User: How does a nanobody grip a site where charged side chains and exposed backbone, which water already satisfies, surround a few greasy groups? The target is a bacterial RimJ/RimL family protein N-acetyltransferase.

Target sequence: MKTHSHEIITESCRLYLRKLTLDDIPNLLKIFADPIAMQYYPNTLNMEETQAWIERVLNNYRLHNAGLWACHLKATDEFVGQCGLHFQKNIDGRDEVEVGYLFVRQFWHQGLATEAAKATMDYAREKLGFRRLISLIRPENLPSRRVAERNGMVPEKEIEFKGYKHIVYVSEIP

Starting nanobody: QVQLVESGGGLVQVGGSLRLSCVVSGSISGGYVMGWYRQAPGKRREMVADILGPDFNIYAGSVKGRFTISRDNAKKTSYLQMNNVKPEDTGVYYCRLNYGRDYWGQGTQVTVSS

Predicted structure:
């Protein structure tokens, strides 16, 4: 019988990452209902859309033993964002594992997204055996591009994704 | 003790087809990644394809549309179907299993002749 304690997926200096549950709807709404945090997305999300988002993430856990995770500050136990993996089908004719990160605006400009993305990339490579990782980033999303670049990802090409031009950033180990 | 045994390598003409197999022996349970990697003389080993989950396979750009990876979980076997082979596909092909760590087969030679 498994325990019902929170399973920590991975950690960084300041953060721990855990699986999302439906109890995270209020946490994710701090991001999804914020038009500034969602400025590079077509719309903010309401409660029902946030629930649908979490249900898709829960399905990724069943299919891939991975997905997007909740990020918490170790010092205060505050929810600060989500960071993890998307399993993207047919990105310019290839399936790709994407690192994605989206943080509560209060916690921006503290290096937390860079830190979480690094921990996610390390976990994906070391524990899951994923040797190629991408991020899909709109060219004007300079903060997200800097996160990818600080973690050693390099731009490979530009594509159209969900109606917008995106840069495909790549990290691949041989 | 986990071991991987590749088979099915050999000589194939340009434009031809070949099917590689890799059988896992030993105790494994739960989720694992299976893949195929290759190494040409004087080059680094490179990914050809990885199976990361149900209906989720990653291919090298150079083999997309020509090669197909699959697996049979009951037989603990992965397959690499190589179609429309090119001279640059020549090399030693290694089966990969990631199950807590990477496991590698001994390799099987594929030689594409004109």
């Amino acid at each position: 019988m498994k325990t019902h304690s929170h399973e920590i997926i991975t950690e960084s200096c300041r953060l721990y990452l855990r699986k999302l549950t439906l109890d995270d709807i209020p946490n994710l709404l701090k991001i999804f209902a914020d038009p500034i945090a969602m400025q590079y997305y077509p719309n903010t999300l309401n409660m029902e859309e946030t629930q649908a988002w979490i249900e898709r993430v829960l399905n990724n856990y069943r299919l891939h033993n991975a997905g997007l995770w909740a990020c918490h500050l170790k010092a205060t136990d505050e929810f600060v964002g989500q960071c993890g993996l998307h399993f993207q089908k047919n990105i310019d004719g290839r399936d790709e594992v994407e690192v994605g990160y989206l943080f509560v605006r209060q916690f921006w400009h503290q290096g937390l997204a860079t830190e979480a993305a690094k921990a996610t990339m390390d976990y994906a490579r070391e524990k899951l055996g994923f040797r190629r990782l991408i991020s899909l980033i709109r060219p004007e999303n300079l903060p997200s591009r800097r996160v990818a670049e600080r973690n050693g990802m390099v731009p490979e090409k530009e594509i159209e994704f969900k109606g917008y031009k995106h840069i495909v950033y790549v990290s691949e180990i041989p | 003790q986990v071991q991987l045994v590749e088979s099915g390598g050999g000589l194939v003409q340009v434009g031809g087809s070949l099917r590689l197999s890799c059988v896992v022996s030993g105790s494994i349970s739960g989720g694992y990644v299976m893949g195929w990697y290759r190494q040409a003389p004087g080059k680094r080993r490179e990914m050809v394809a990885d199976i990361l989950g149900p209906d989720f396979n990653i291919y090298a750009g150079s083999v997309k549309g020509r090669f197909t990876i699959s697996r049979d979980n009951a037989k603990k076997t992965s397959y690499l179907q190589m179609n429309n082979v090119k001279p640059e596909d020549t090399g030693v092909y290694y089966c990969r299993l990631n199950y807590g760590r990477d496991y590698w087969g001994q390799g099987t030679q594929v030689t594409v002749s004109s």

Model: It has to bury nonpolar surface while finding partners for the polar groups it covers. The structures and binding outcomes here are all computed predictions, not experimental measurements. Numbering runs sequentially along each chain, without an antibody scheme. Each design adds substitutions to the incumbent, the best binder so far.

User: Is L52W/F56T stronger or weaker than the starting nanobody?

Model: Weaker, the prediction says, so the start remains the incumbent. In the binder's CDR2, Leu52 packs against target Phe130, while Phe56 nestles among target His64, Phe87, Gln88, Lys89, Asp95, Glu96 and Val97. The variant has no reliable docked position. Tryptophan may crowd the first spot and threonine may underfill the second, but their effects cannot be separated.

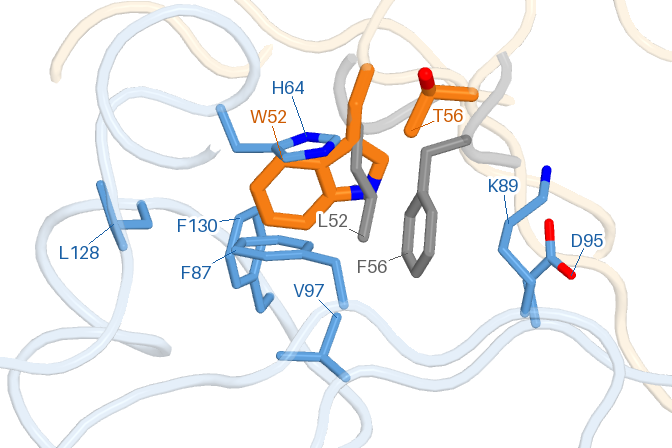
L52W/F56T is overlaid on the earlier pose near target His64, Phe87 and Phe130, with old side chains gray, new ones orange and target residues blue. In every panel, a dashed line is a polar contact in that particular model; only those that persist from model to model count as bonds in the text.

User: Would G53D/Y59G be preferred over the incumbent?

Model: Yes, it is predicted to bind better and becomes the incumbent. CDR2 position 53 only grazes target His64 either way, and position 59 keeps its backbone hydrogen bond to target Arg94, which needs no side chain. Nearby, binder Leu52 gains packing on target Phe87, binder Asn57 gains a backbone hydrogen bond to target Asp95, and binder Ile58 shifts from target Asp95 and Glu96 to Arg132. The loop seems to settle differently, though neither substitution can take sole credit.

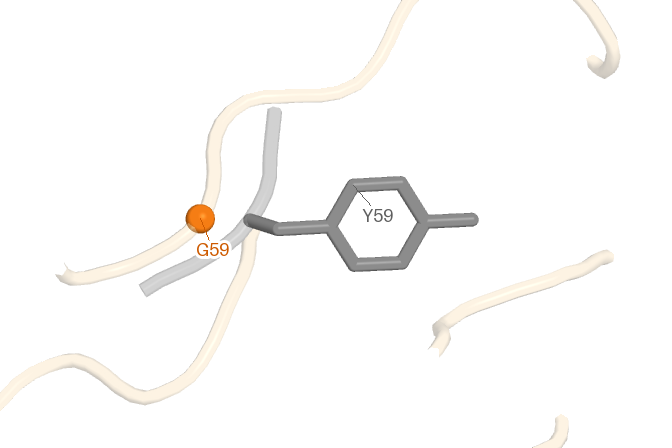
Y59G is shown, with no target residue close enough to draw.

User: Does D50A/L52N improve affinity?

Model: No, predicted affinity drops sharply, and the design is discarded. Binder Asp50 hardly reaches target Arg131, but Leu52 lies against target Phe87 and Phe130. With both replaced, no convincing complex emerges. A polar amide probably suits those aromatic rings poorly, although losing a negative charge near the arginine could also contribute.

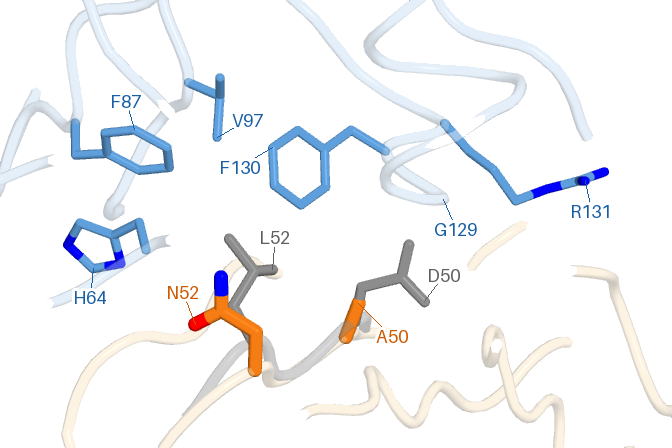
D50A/L52N is overlaid on the earlier pose near target Phe87, Phe130 and Arg131.

User: Which way does L52M/R96K go, stronger or weaker?

Model: Much weaker in the prediction, so the incumbent stays. Besides Leu52 and its aromatic partners, this alters CDR3 Arg96, which hydrogen-bonds to the backbone of target Gly129 and packs on target Arg131 despite their like charges. The variant's placement is uncertain. Methionine stays greasy and lysine stays positive, so branching or the flat guanidinium group may matter.

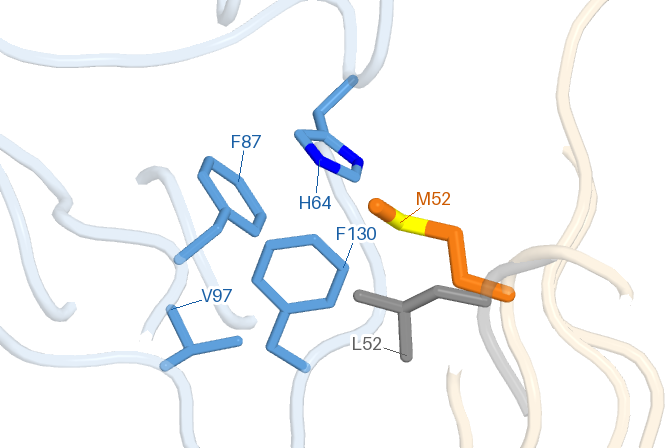
L52M is overlaid on the earlier pose among target His64, Phe87, Val97 and Phe130.

User: Would Y32I be favored over the incumbent?

Model: Yes, modelled binding is better, and Y32I is carried forward. Neither tyrosine nor isoleucine at this CDR1 position touches the target consistently, and binder Ile58 loses its packing on target Arg132. The contacts do not explain the gain.

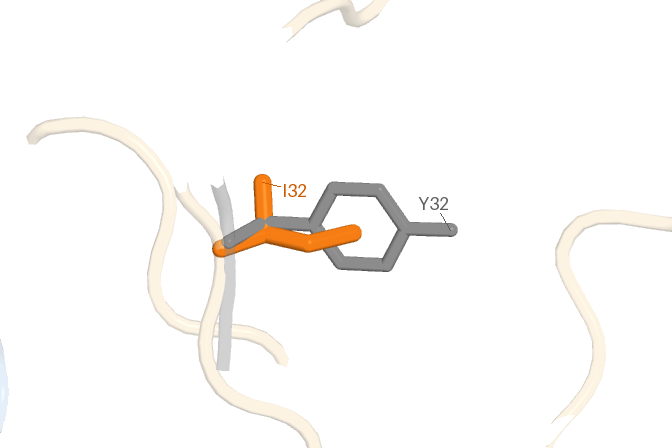
Y32I is shown, with no target residue within drawing range.

User: Does affinity improve with R96G?

Model: No, computed affinity falls steeply, and Arg96 stays. Glycine removes the side chain that bonds to target Gly129 and rests on Arg131, leaving no dependable pose. Those contacts apparently outweigh any repulsion between the arginines, though glycine may also loosen CDR3.

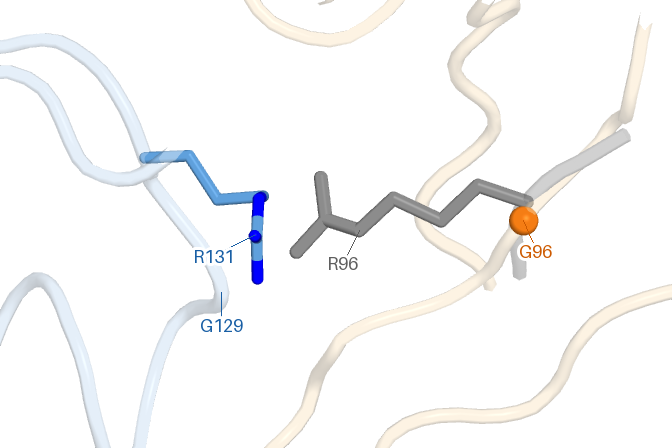
R96G is overlaid on the earlier pose beside target Gly129 and Arg131.

User: Is I58H stronger or weaker?

Model: Far weaker, as predicted binding goes, and it is dropped. CDR2 Ile58 only brushes target Asp95, Glu96, Val97 and Arg132, yet with histidine the nanobody has no well-defined position. Such light contacts explain little. Isoleucine's preference for extended backbone may help hold this segment against the target strand.

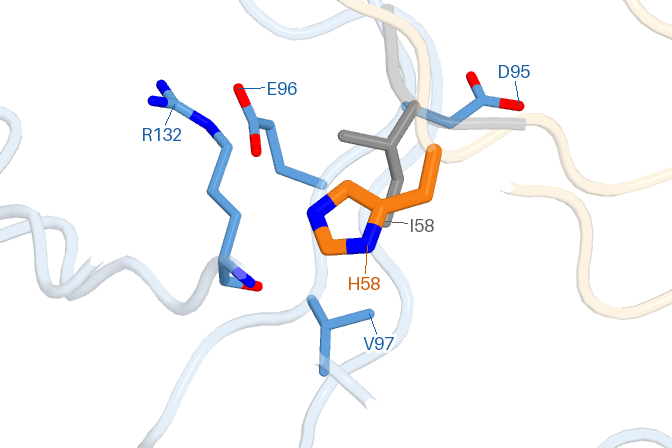
I58H is shown near target Asp95, Glu96, Val97 and Arg132.

User: Would F56Q/I58P be preferred for engaging the target?

Model: No, the incumbent is predicted to bind far better. The variant replaces the broadly packed Phe56 ring and the lightly touching Ile58, and cannot be docked with confidence. Glutamine offers less nonpolar surface to target Phe87 and Val97, while proline restricts the backbone next to Asn57's bond with target Asp95. Either could be responsible.

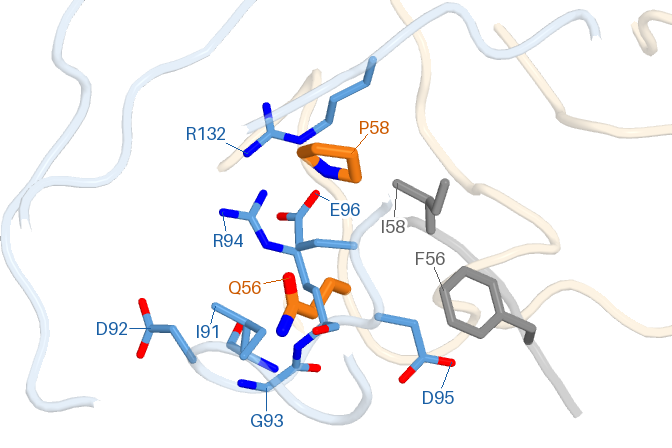
F56Q/I58P is overlaid on the earlier pose near target Arg94, Asp95, Glu96 and Arg132.

User: Does G31I/D53G raise affinity?

Model: No, predicted affinity is about steady, and the incumbent stands. CDR1 position 31 makes no lasting contact as either residue. Binder Asp53 hydrogen-bonds to target His64 in this incumbent, and glycine gives that up. Binder Leu52 also loses target Phe87, while framework Met47 gains packing on target Arg131. The His64 bond seems dispensable, unless the other changes compensate.

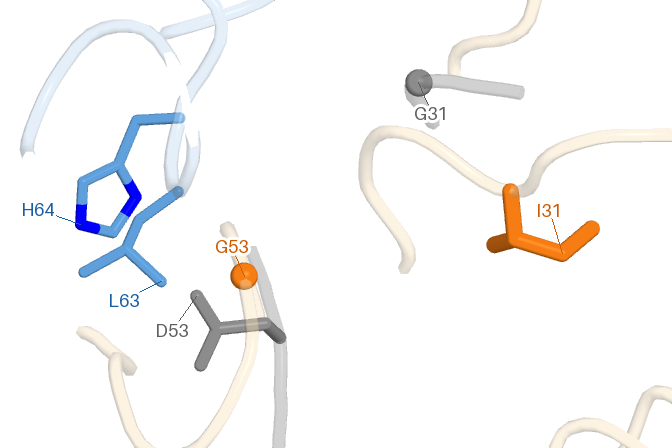
G31I/D53G is shown with target Leu63 and His64.

User: Stronger or weaker for N98F?

Model: Stronger, by prediction, and it becomes the incumbent. CDR3 Asn98 packs only on target Gly129, whereas phenylalanine also covers Lys127 and Leu128 at the end of a target helix. The ring probably buries more nonpolar surface there, since lysine's hydrocarbon stem, leucine and the bare backbone at glycine all suit a flat, greasy partner.

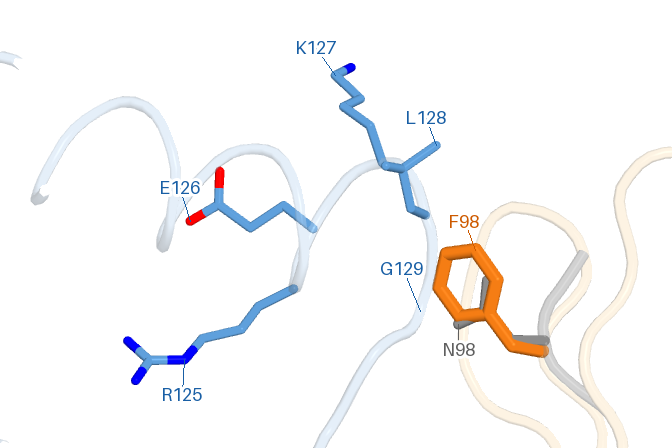
N98F is shown beside target Lys127, Leu128 and Gly129.

User: Would D53N be preferred over the incumbent?

Model: No, neither is predicted to bind appreciably better, so Asp53 stays. The aspartate now only skims target His64, and asparagine forms a hydrogen bond to it. Meanwhile, binder Asn57 loses its backbone-to-backbone bond with target Asp95. The changes may cancel, and a negative charge at position 53 seems unnecessary.

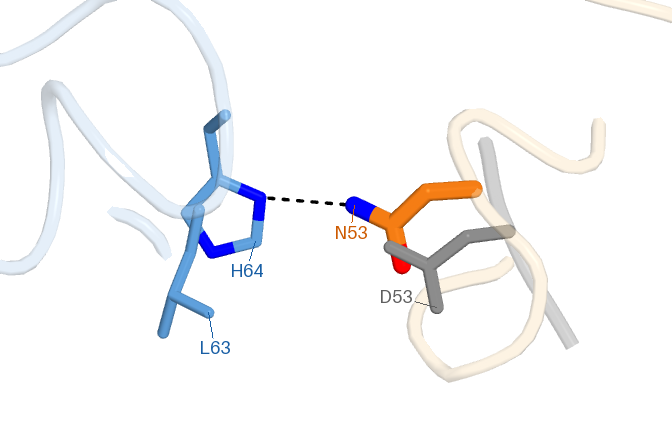
D53N is shown next to target Leu63 and His64.

User: Is affinity improved by N57K/I58T?

Model: No, modelled affinity drops a long way, and the pair is rejected. Binder Lys57 keeps the backbone bonds that asparagine makes with target Asp95. Position 58 goes from glancing contact with target Asp95, Val97 and Arg132 to glancing contact with Asp95 and Glu96. In the framework, Arg45 loses its bond to the backbone of target Pro174, and Trp104 leaves target Arg131. The nanobody may sit differently overall. Threonine also favors extended backbone, so if it is the cause, isoleucine's nonpolar bulk probably matters too.

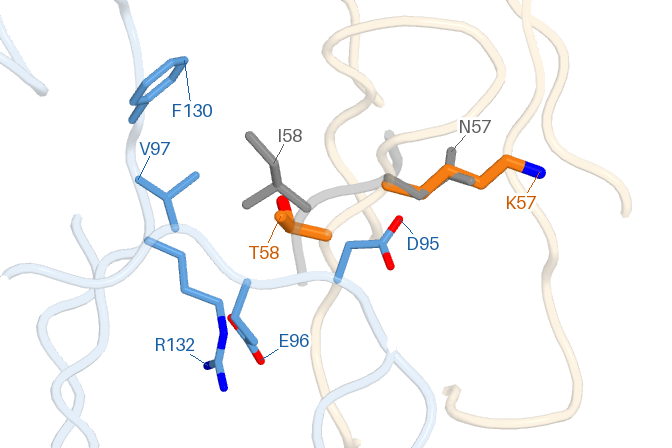
N57K/I58T is shown near target Asp95, Glu96, Val97 and Arg132.

User: Does R96A come out stronger or weaker?

Model: Predicted binding is much weaker, and the incumbent holds. Alanine cannot supply binder Arg96's bond to target Gly129 or its reach to Arg131, and no trustworthy pose results. Since alanine is less flexible than glycine and fares similarly, the missing arginine side chain is the likelier explanation for both.

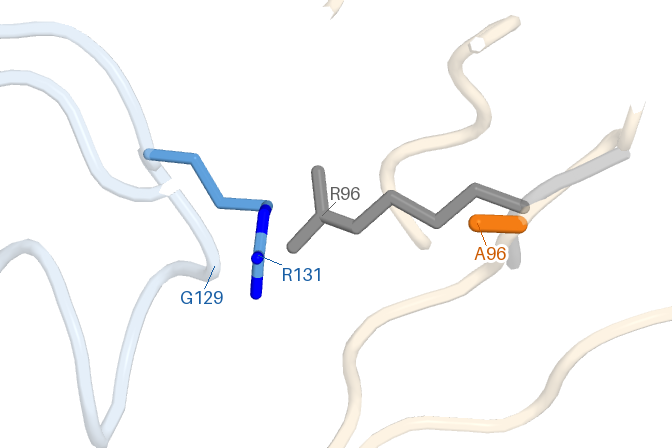
R96A is overlaid on the earlier pose near target Gly129 and Arg131.

User: Would F98G be chosen over the incumbent?

Model: No, the incumbent's expected binding is far better. Binder Phe98 covers target Lys127, Leu128 and Gly129, while glycine scarcely meets the latter two. Binder Val33 gains packing on Gly129, but Arg45 loses its bond to target Pro174 and Asn57 its bonds to target Asp95. Removing the ring appears to unsettle the wider interface.

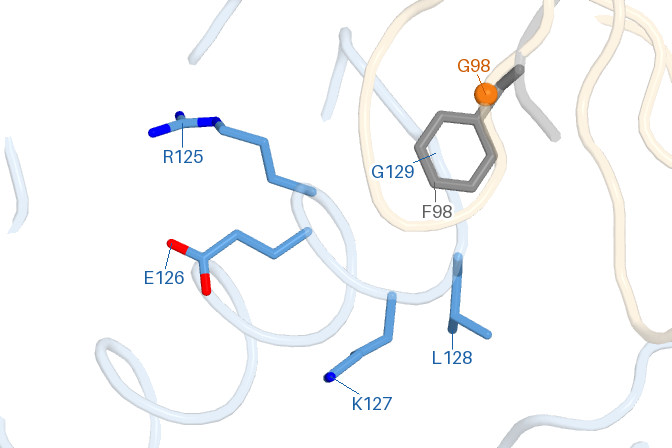
F98G is shown beside target Lys127, Leu128 and Gly129.

User: Does F98K improve affinity?

Model: No, predicted affinity falls heavily, so Phe98 stays. Lysine still packs on target Leu128 and Gly129 and adds a hydrogen bond to the backbone of target Glu126. However, the Lys127 packing disappears, as does binder Asn57's backbone-to-backbone bond with target Asp95. A flexible, charged chain seems a poor replacement for the ring on this lysine- and arginine-rich stretch.

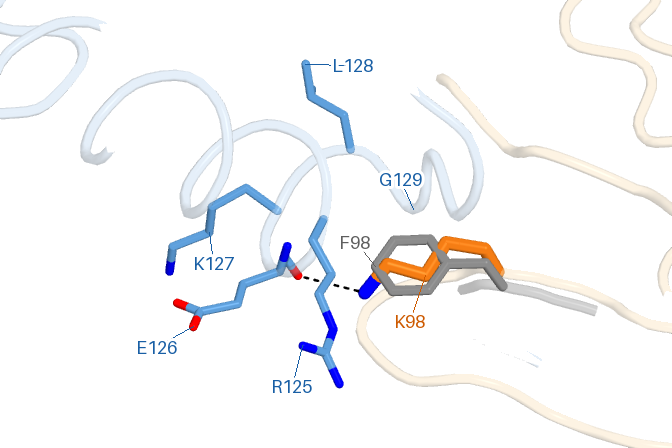
F98K is shown near target Glu126, Lys127, Leu128 and Gly129.

User: Which design is best overall?

Model: The one carrying Y32I/G53D/Y59G/N98F, which has a confidently modelled interface and is predicted to bind far better than the start.

Final nanobody: QVQLVESGGGLVQVGGSLRLSCVVSGSISGGIVMGWYRQAPGKRREMVADILDPDFNIGAGSVKGRFTISRDNAKKTSYLQMNNVKPEDTGVYYCRLFYGRDYWGQGTQVTVSS

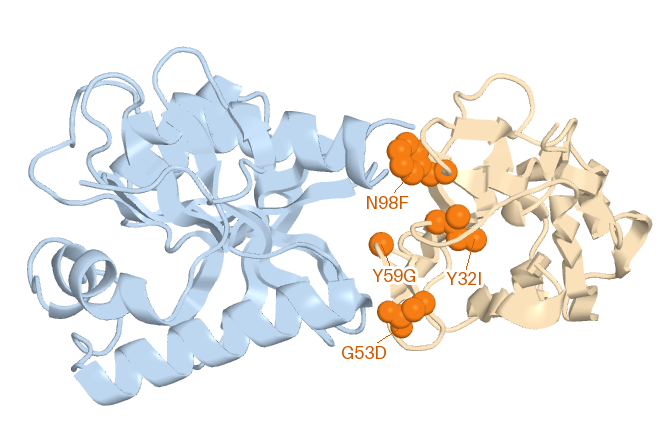
The final complex shows the target in pale blue, the binder in pale orange and the substituted side chains as orange spheres.

User: What does this target want from a binder?

Model: The predictions favor an aromatic ring at binder position 98, over target Lys127 to Gly129, and arginine at 96, bonding to the Gly129 backbone. In CDR2, they favor Ile58, beside the backbone pairing of Asn57 with target Asp95. They also support keeping Leu52 against target Phe87 and Phe130, and Phe56 in its broad niche, although those two are only ever changed alongside other residues.

In the final model, binder Tyr37, Met47 and Trp104 surround target Arg131 while Asp102 forms a salt bridge with it, and binder Lys64 pairs with target Asp92. These contacts are untested by substitution. Position 53 appears tolerant, and isoleucine is preferred to tyrosine at 32 for reasons that remain unclear.

The predictions argue against shrinking Arg96, putting polar residues or proline at 58, and trading the ring at 98 for glycine or lysine, even when the trade adds a hydrogen bond.